Antibody mutations at a basic helical site on FlaF

This site on the flagellar biosynthesis regulatory protein FlaF from Liberibacter asks a binder to handle charge and grease together. Its mostly helical surface is rich in arginine and lysine, which are costly to strip of water, yet it also exposes aliphatic and aromatic side chains. The binder is an antibody Fv, numbered sequentially along each chain. Every structure and every verdict on binding here is computed, not measured.

Target sequence: MRQYYHETIQESSIECRKREHWILDRSISLLSIAHKSLPNSKQAVEALFYTSRVWVVFIQDLVSEDNHLPQEVKLNLISIGLWVLKECERIRRNKSNSYQDIIDVISIVRDGLK

Starting design: VH: QVQLQESGPGLVKPSQTLSLTCSFSGFSLSSKDYGVGWIRQPSGKGLEWLAYIESEDDTEYNPSLKSRLTISKDTSKNQVSLKITSVTAADTAVYFCAREEGYYFDYWGQGTLVTVSS VL: DIQMTQSTSSLSASVGDRVTITCRASQRILLYVAWYQQKPGKAVKLLIYYALLLGSGVPSRFSGSGSGTDYTLTISSLQQEDFATYFCQQYFGDHVTFGQGTKLEIK

Folding the sequences together gives this model.
């Protein structure tokens, strides 16, 4: 009973981590292509919008009453998310070209999901 | 706590320059995280965005008013100023300053009424 | 510039009602929408940003939704303190614009 319960929870957690890792991998891939593209290209618009949507959803989950992560971890991830959202906006408005900085930050978060 | 407060002349004569100051606390413009914007509201009407300023070189102006607007900051005093030249009765409004985070405004001042009248 | 239209200027409702306020953009704005509450004698309050996210300290009865050109603010169970004027704002373009406002009044 206890062993079955632990295995079920671990499988669900592993599947959630794999999906989050895949989503962040896709964001990194799109941003890498956009980094090599012209400003305001189709690739840039797609990458910035996808990345922004990912972090809007993550912030919604982090502020949910059902999210049981430690409070310090939640606050750090929300702060990262707000920074990513604003930096995507700055790039879209041609006020930054910091694709690599966003990729680096997302890579750190992704790698924490292993 | 984040707080913003507007100060202005109350009454300005037509053709003069309106000068407004936003004094704020609980955040700084020395970091790249925040800006300050100005929004006005004529009596019984909607909100009209005027300008914002972020760190050093990130400013934008309402294009219909751009030729008359100048926004500036004094980071050491935690102040942002707005000047509007050649005012007319159409510039009579309540003027708000607000903190800008991601091109939306998360904390607002109470507003200050400016009347343009001879 | 991108126009934001709140077709309803005034709306009457009772405490406990579910209220929906609509905002339409003149083009697709990709969820770059904020909602604000204005009461006489009080500072304007951010309710929603990125079309979906609750502002700091905003009660959970407030929610945002929408896509493309059509965005909504919903109050799931209206409270006495929610009678105010509500504005939408777009920040997709380089220049911020607001809707005209919707005044929510006691029925």

In the starting model, heavy-chain Glu54, Asp58 and Glu60 form salt bridges across target Lys86, Arg90 and Lys95. Light-chain leucines and tyrosines cover target Phe49, Val56, Ile59, Leu82 and Leu85, while the CDR-L3 backbone hydrogen-bonds to target Arg92 and Arg93. Each trial modifies the current lead, initially this design, and is compared with it.

1. Mutating heavy-chain glutamate 100 to tyrosine makes predicted affinity much lower. This CDR-H3 glutamate only grazes target Lys86, and the variant cannot be placed reliably on the target. So faint a contact does not explain the loss, although a bulky ring may disturb the loop.

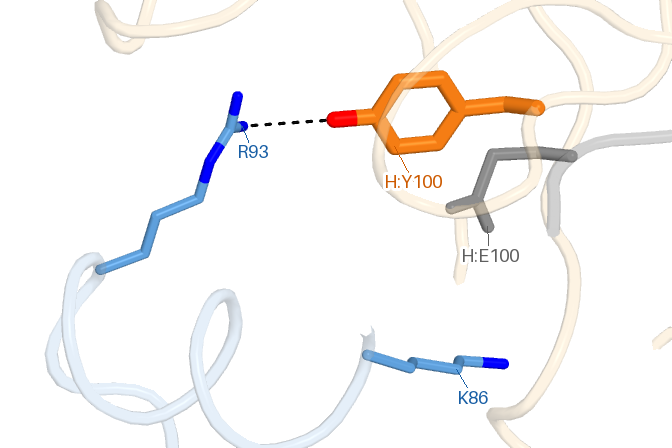
Heavy-chain glutamate 100 to tyrosine is shown near target Lys86 and Arg93, with the old side chain gray, the new one orange and target residues blue. Only one of the repeated predictions is pictured each time, with dashes for its possible hydrogen bonds; the text goes by what most predictions agree on, which may be fewer bonds.

2. Light-chain glycine 93 to tryptophan is predicted to be very harmful. The glycine, in CDR-L3, hydrogen-bonds through its backbone to target Arg93, whereas the variant has no dependable binding geometry. A large side chain may crowd this close approach or alter the backbone's shape.

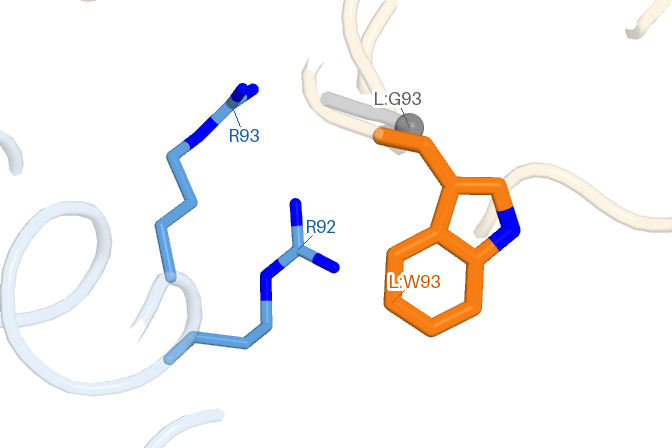
Light-chain glycine 93 to tryptophan is shown with target Arg92 and Arg93.

3. With heavy-chain tyrosine 103 to asparagine and light-chain leucine 52 to glutamate, predicted affinity is far lower. The CDR-H3 tyrosine lies against target Glu89 and Arg93, and the CDR-L2 leucine against target Val56. Both mutations trade packing surface for polarity, but the new complex is uncertain and their effects cannot be separated.

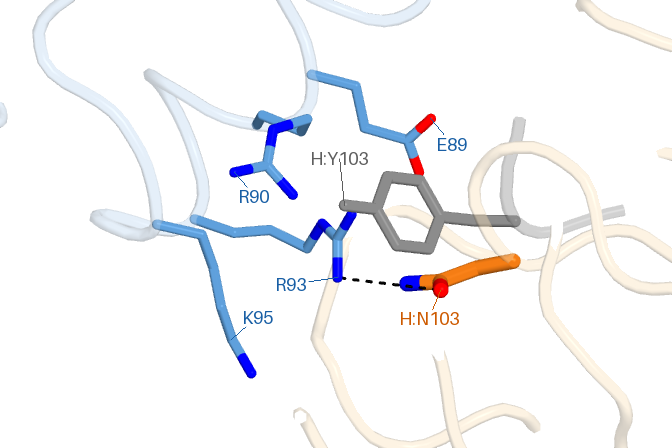
Heavy-chain tyrosine 103 to asparagine appears with target Glu89, Arg90, Arg93 and Lys95.

4. Heavy-chain tyrosine 103 to glycine lowers predicted affinity. The ring that rests on target Glu89 and Arg93 is removed, and no trustworthy pose emerges. This single mutation suggests that the tyrosine contributes, through packing or by steadying its loop.

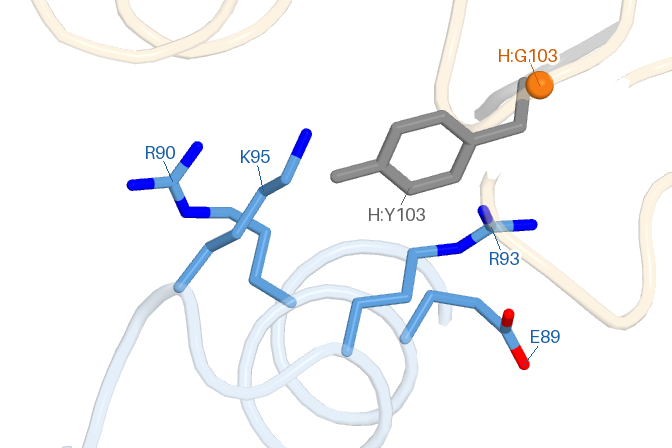
Heavy-chain tyrosine 103 to glycine is overlaid on the earlier design's pose, beside target Glu89, Arg90, Arg93 and Lys95.

5. Light-chain tyrosine 32 to leucine and tyrosine 91 to leucine are together predicted to be strongly harmful. Light-chain Tyr32, in CDR-L1, both touches and hydrogen-bonds to target Glu89, while the light-chain Tyr91 backbone bonds to target Arg92 and Arg93. The variant's placement is unresolved. Leucine has no hydroxyl to offer a carboxylate, though either mutation could be responsible.

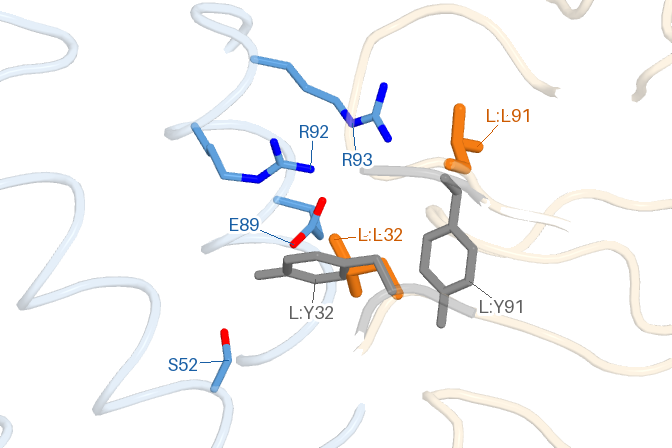
Light-chain tyrosine 32 to leucine and tyrosine 91 to leucine are overlaid on the earlier design's pose, with target Ser52, Glu89, Arg92 and Arg93.

6. Combining heavy-chain tyrosine 34 to aspartate with heavy-chain aspartate 58 to arginine gives much lower predicted affinity. The tyrosine merely brushes target Lys86, but the original CDR-H2 aspartate pairs with target Arg90 and Lys95. Arginine would plausibly repel those residues, although no reliable model or single mutation confirms this.

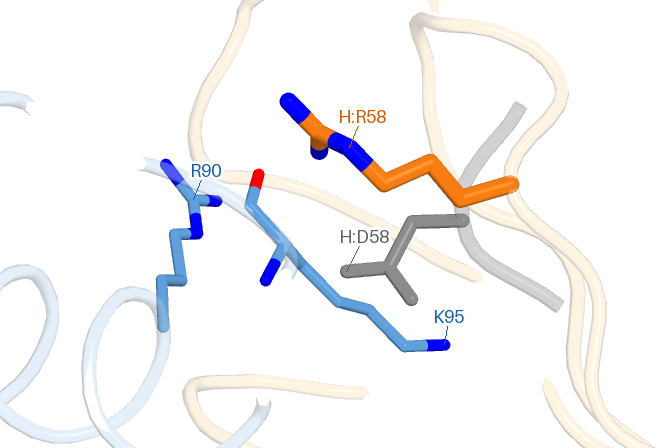
Heavy-chain aspartate 58 to arginine is drawn with target Arg90 and Lys95.

7. Heavy-chain tyrosine 104 to methionine plus light-chain tyrosine 50 to tryptophan is predicted to be very harmful. The heavy-chain tyrosine hardly reaches target Leu82, whereas the light-chain one sits on target Val56 and Leu85. Tryptophan may be too large there, or methionine may support CDR-H3 poorly; the variant's structure is too uncertain to say.

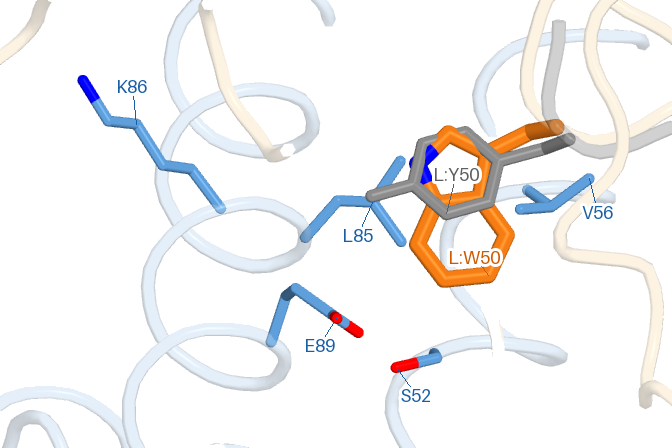
Light-chain tyrosine 50 to tryptophan appears among target Ser52, Val56, Leu85, Lys86 and Glu89.

8. Heavy-chain tyrosine 34 to glutamine is predicted to be harmless but brings no gain, so the current lead stays. Either residue at this CDR-H1 position makes only glancing contact with target Lys86, suggesting that the ring is dispensable. Heavy-chain Asp58 loses its salt bridge to target Lys95 without evident cost.

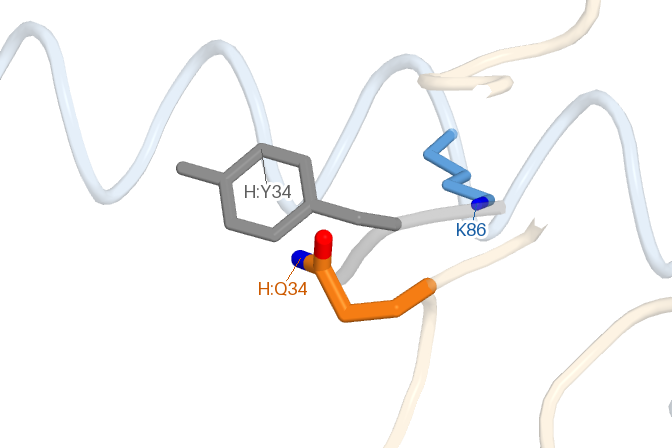
Heavy-chain tyrosine 34 to glutamine is shown beside target Lys86.

9. After heavy-chain tyrosine 34 to lysine, predicted affinity is about the same, and the mutation is not kept. Contact with target Lys86 remains marginal, which may be why the like charge is tolerated. Heavy-chain Tyr103 gains packing against that target lysine, and heavy-chain Asp58 again loses its bridge to target Lys95.

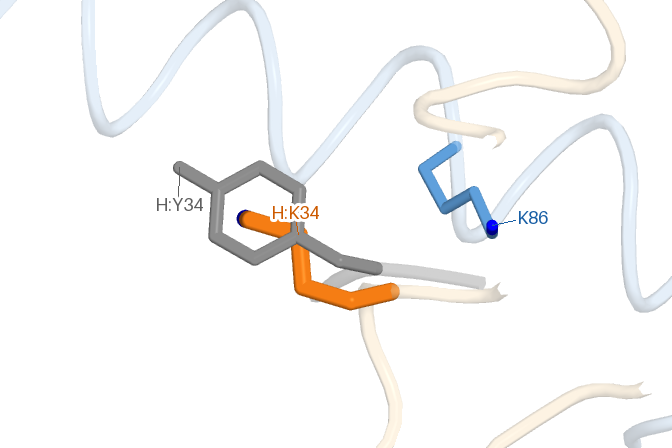
Heavy-chain tyrosine 34 to lysine is shown beside target Lys86.

10. Heavy-chain tyrosine 52 to aspartate leaves predicted affinity essentially unchanged and is not adopted. The CDR-H2 tyrosine skims target Arg93 and Lys95, while the aspartate makes no consistent contact. Salt bridges disappear from heavy-chain Glu54 to target Lys86 and from heavy-chain Asp58 to target Arg90 and Lys95. New contacts may compensate: light-chain Leu52 meets target Gln60, and the light-chain Asp94 backbone bonds to target Arg93.

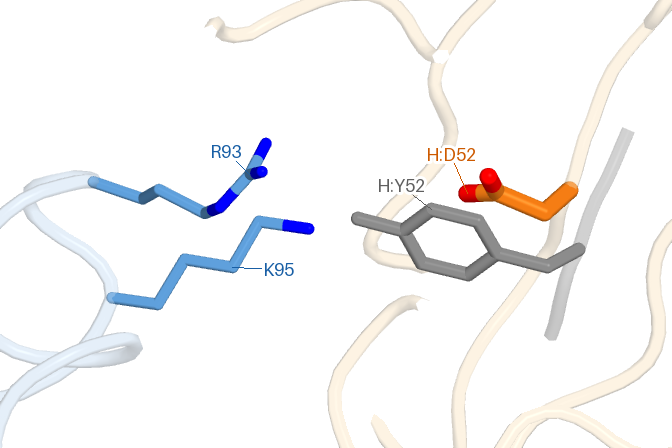
Heavy-chain tyrosine 52 to aspartate appears with target Arg93 and Lys95.

11. For light-chain leucine 53 to phenylalanine, predicted affinity is far lower. This CDR-L2 leucine nestles against target Val56, Ile59 and Gln60, and the variant finds no convincing pose. Since both side chains are hydrophobic, the likely problem is the size or shape of the flat ring.

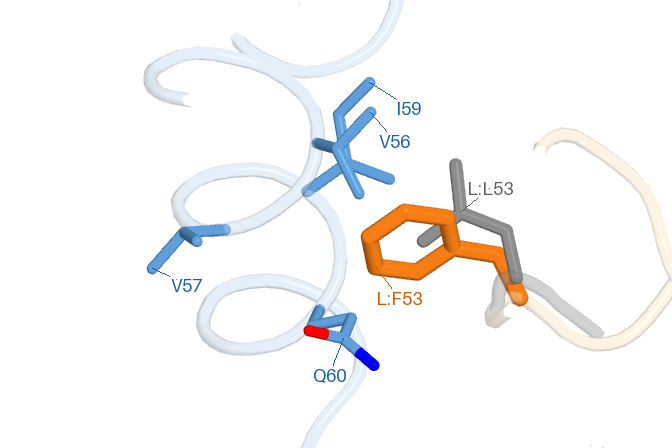
Light-chain leucine 53 to phenylalanine is overlaid on the earlier design's pose, near target Val56, Val57, Ile59 and Gln60.

12. Heavy-chain glycine 102 to arginine with light-chain tyrosine 91 to asparagine is predicted to be severely harmful. The glycine lies just within reach of target Lys86, and the tyrosine's backbone bonds to target Arg92 and Arg93. The new contacts cannot be assigned. Added bulk and positive charge near the lysine, or loss of a ring supporting CDR-L3, could each contribute.

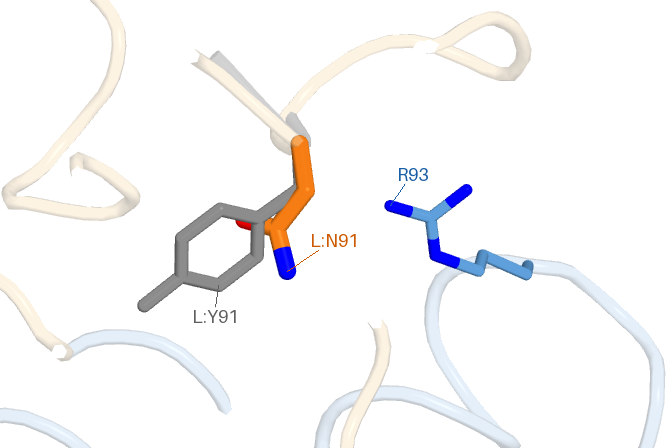
Light-chain tyrosine 91 to asparagine is drawn with target Arg93.

13. Pairing heavy-chain glutamate 60 to arginine with light-chain glycine 93 to asparagine sharply lowers predicted affinity. The glutamate forms a salt bridge with target Lys95, and the glycine backbone bonds to target Arg93. Charge repulsion and loop crowding are both plausible, but the modelled complex is too doubtful to distinguish them.

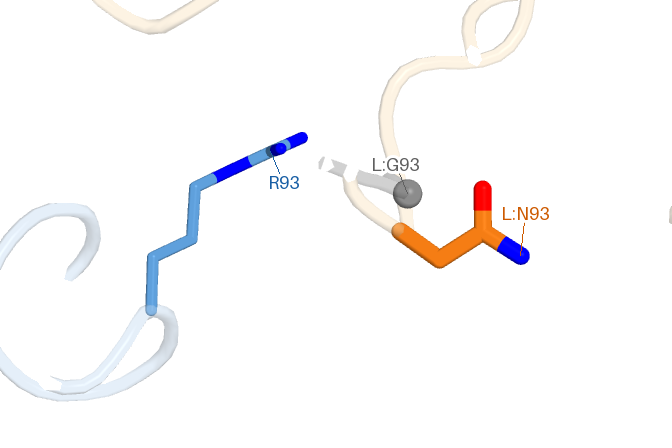
Light-chain glycine 93 to asparagine is drawn with target Arg93.

14. With light-chain leucine 30 to tyrosine and leucine 52 to isoleucine, predicted affinity is higher, and this variant becomes the current lead. The tyrosine, in CDR-L1, inherits the contact with target Phe49, and the isoleucine that with target Val56. Heavy-chain Asp58 loses its bridge to target Lys95. Aromatic pairing or a snugger aliphatic fit may help, but the unchanged partners leave the cause open.

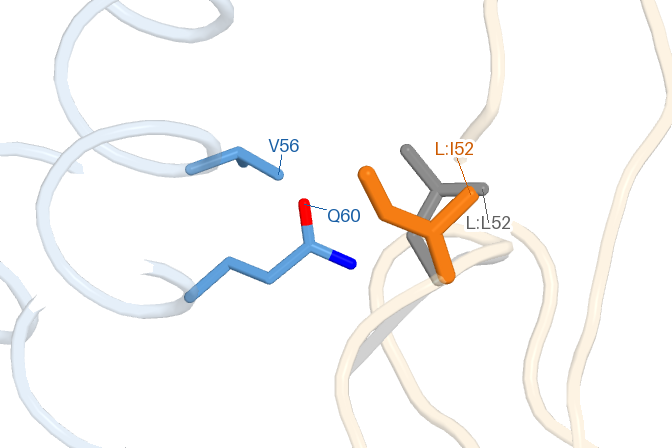
Light-chain leucine 52 to isoleucine appears with target Val56 and Gln60.

15. Heavy-chain glutamate 100 to leucine is predicted to be helpful and is carried forward. In the lead from trial 14, the glutamate forms a salt bridge with target Lys86; leucine has no persistent target contact. Elsewhere, heavy-chain Glu54 and Glu56 gain bridges to target Lys95 and Arg90, respectively, and heavy-chain Lys32 no longer sits near the like charge of target Arg90. The benefit therefore seems indirect, with leucine perhaps fitting the loop where the larger tyrosine does not.

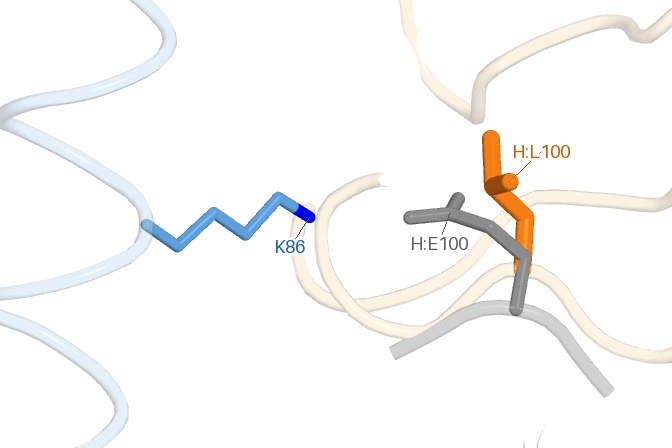
Heavy-chain glutamate 100 to leucine is shown beside target Lys86.

16. Heavy-chain aspartate 33 to tyrosine and light-chain phenylalanine 92 to serine give higher predicted affinity, and both join the current lead. The CDR-H1 tyrosine keeps the backbone hydrogen bond to target Lys86 and adds packing against target Trp83 and Lys86. Serine gives up packing on target Arg92 but retains the backbone bond. Backbone bonds also return from heavy-chain Glu101 to target Lys86 and from light-chain Tyr91 to target Arg92, while heavy-chain Lys32 loses its own to target Lys86. The new aromatic contact is a plausible cause, though neither mutation is tested alone.

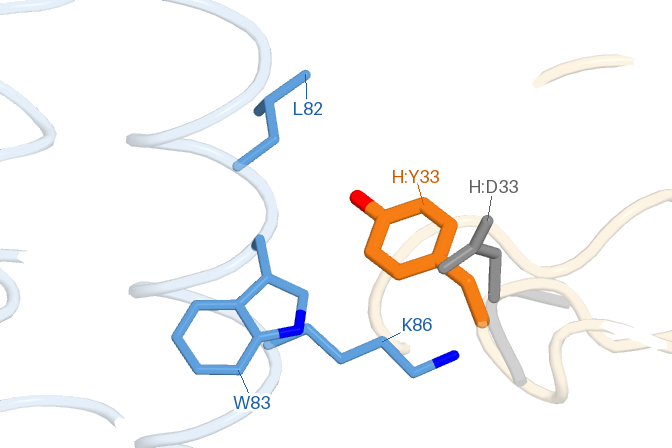
Heavy-chain aspartate 33 to tyrosine appears with target Leu82, Trp83 and Lys86.

17. Light-chain tyrosine 91 to aspartate makes predicted affinity much lower. A salt bridge to target Arg93 replaces the backbone bonds to target Arg92 and Arg93. Heavy-chain Tyr52, Glu54 and Glu101 also lose polar contacts with target Lys95, Arg90 and Lys86, respectively. The tyrosine may hold the surrounding loops in an arrangement worth more than the new charge pair.

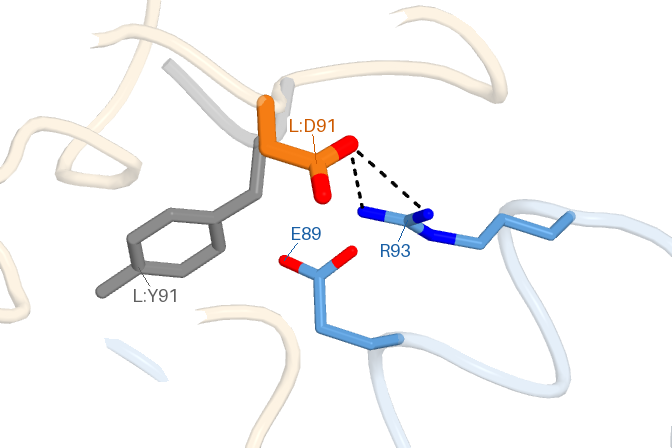
Light-chain tyrosine 91 to aspartate is drawn with target Glu89 and Arg93.

18. Light-chain tyrosine 50 to methionine together with glycine 93 to threonine is predicted to be very harmful. Methionine still touches target Val56 but no longer covers target Leu85, while threonine preserves the backbone bond to target Arg93. Reduced hydrophobic coverage or strain from the branched threonine could account for the loss.

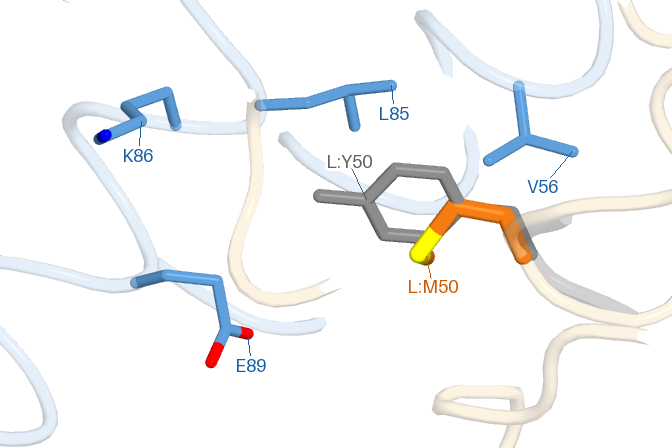
Light-chain tyrosine 50 to methionine appears among target Val56, Leu85, Lys86 and Glu89.

The best design is the lead from trial 16, carrying heavy-chain Tyr33 and Leu100 and light-chain Tyr30, Ile52 and Ser92. Its predicted affinity is far higher than that of the starting design, and its interface is modelled with confidence.

Final design: VH: QVQLQESGPGLVKPSQTLSLTCSFSGFSLSSKYYGVGWIRQPSGKGLEWLAYIESEDDTEYNPSLKSRLTISKDTSKNQVSLKITSVTAADTAVYFCARLEGYYFDYWGQGTLVTVSS VL: DIQMTQSTSSLSASVGDRVTITCRASQRIYLYVAWYQQKPGKAVKLLIYYAILLGSGVPSRFSGSGSGTDYTLTISSLQQEDFATYFCQQYSGDHVTFGQGTKLEIK

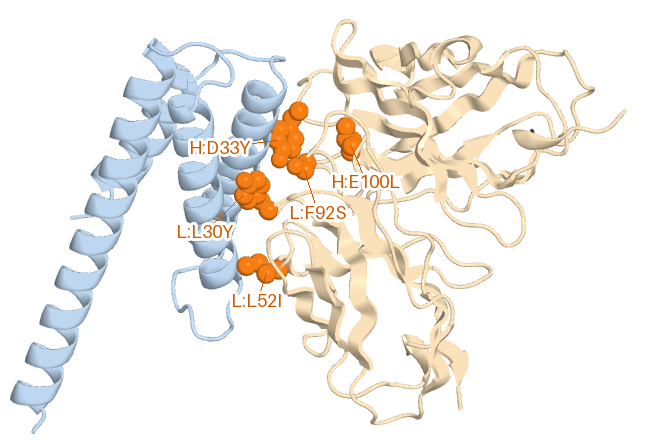
The final complex is shown with the target pale blue, the binder pale orange and side chains that differ from the start as orange spheres.

The predictions favor closely fitted packing over the target's hydrophobic residues. On the light-chain side, that means Tyr30 on target Phe49, Tyr50 on target Val56 and Leu85, and branched aliphatic residues at 52 and 53 around target Val56. Tyrosines also suit the charged region, with heavy-chain Tyr33 against target Trp83 and Lys86, heavy-chain Tyr103 across target Lys86, Glu89 and Arg93, and light-chain Tyr32 bonding to target Glu89. Several of these preferences rest on paired mutations.

For the remaining basic residues, the models favor acidic heavy-chain Glu54 and Asp58 facing the cluster of target Lys86, Arg90 and Lys95, and backbone hydrogen bonds from light-chain 91 to 93 to target Arg92 and Arg93, with light-chain Tyr91 and Gly93 retained. Heavy-chain 100 does best with leucine among the residues tried, and heavy-chain 34 and 52 tolerate the single changes made. The predictions argue against added aromatic bulk at heavy-chain 100 or light-chain 53 and 93, against stripping heavy-chain 103 of its ring and, less certainly, against turning CDR-H2 acids into arginines. Even on this basic surface, they do not favor a new salt bridge that costs the surrounding hydrogen bonds.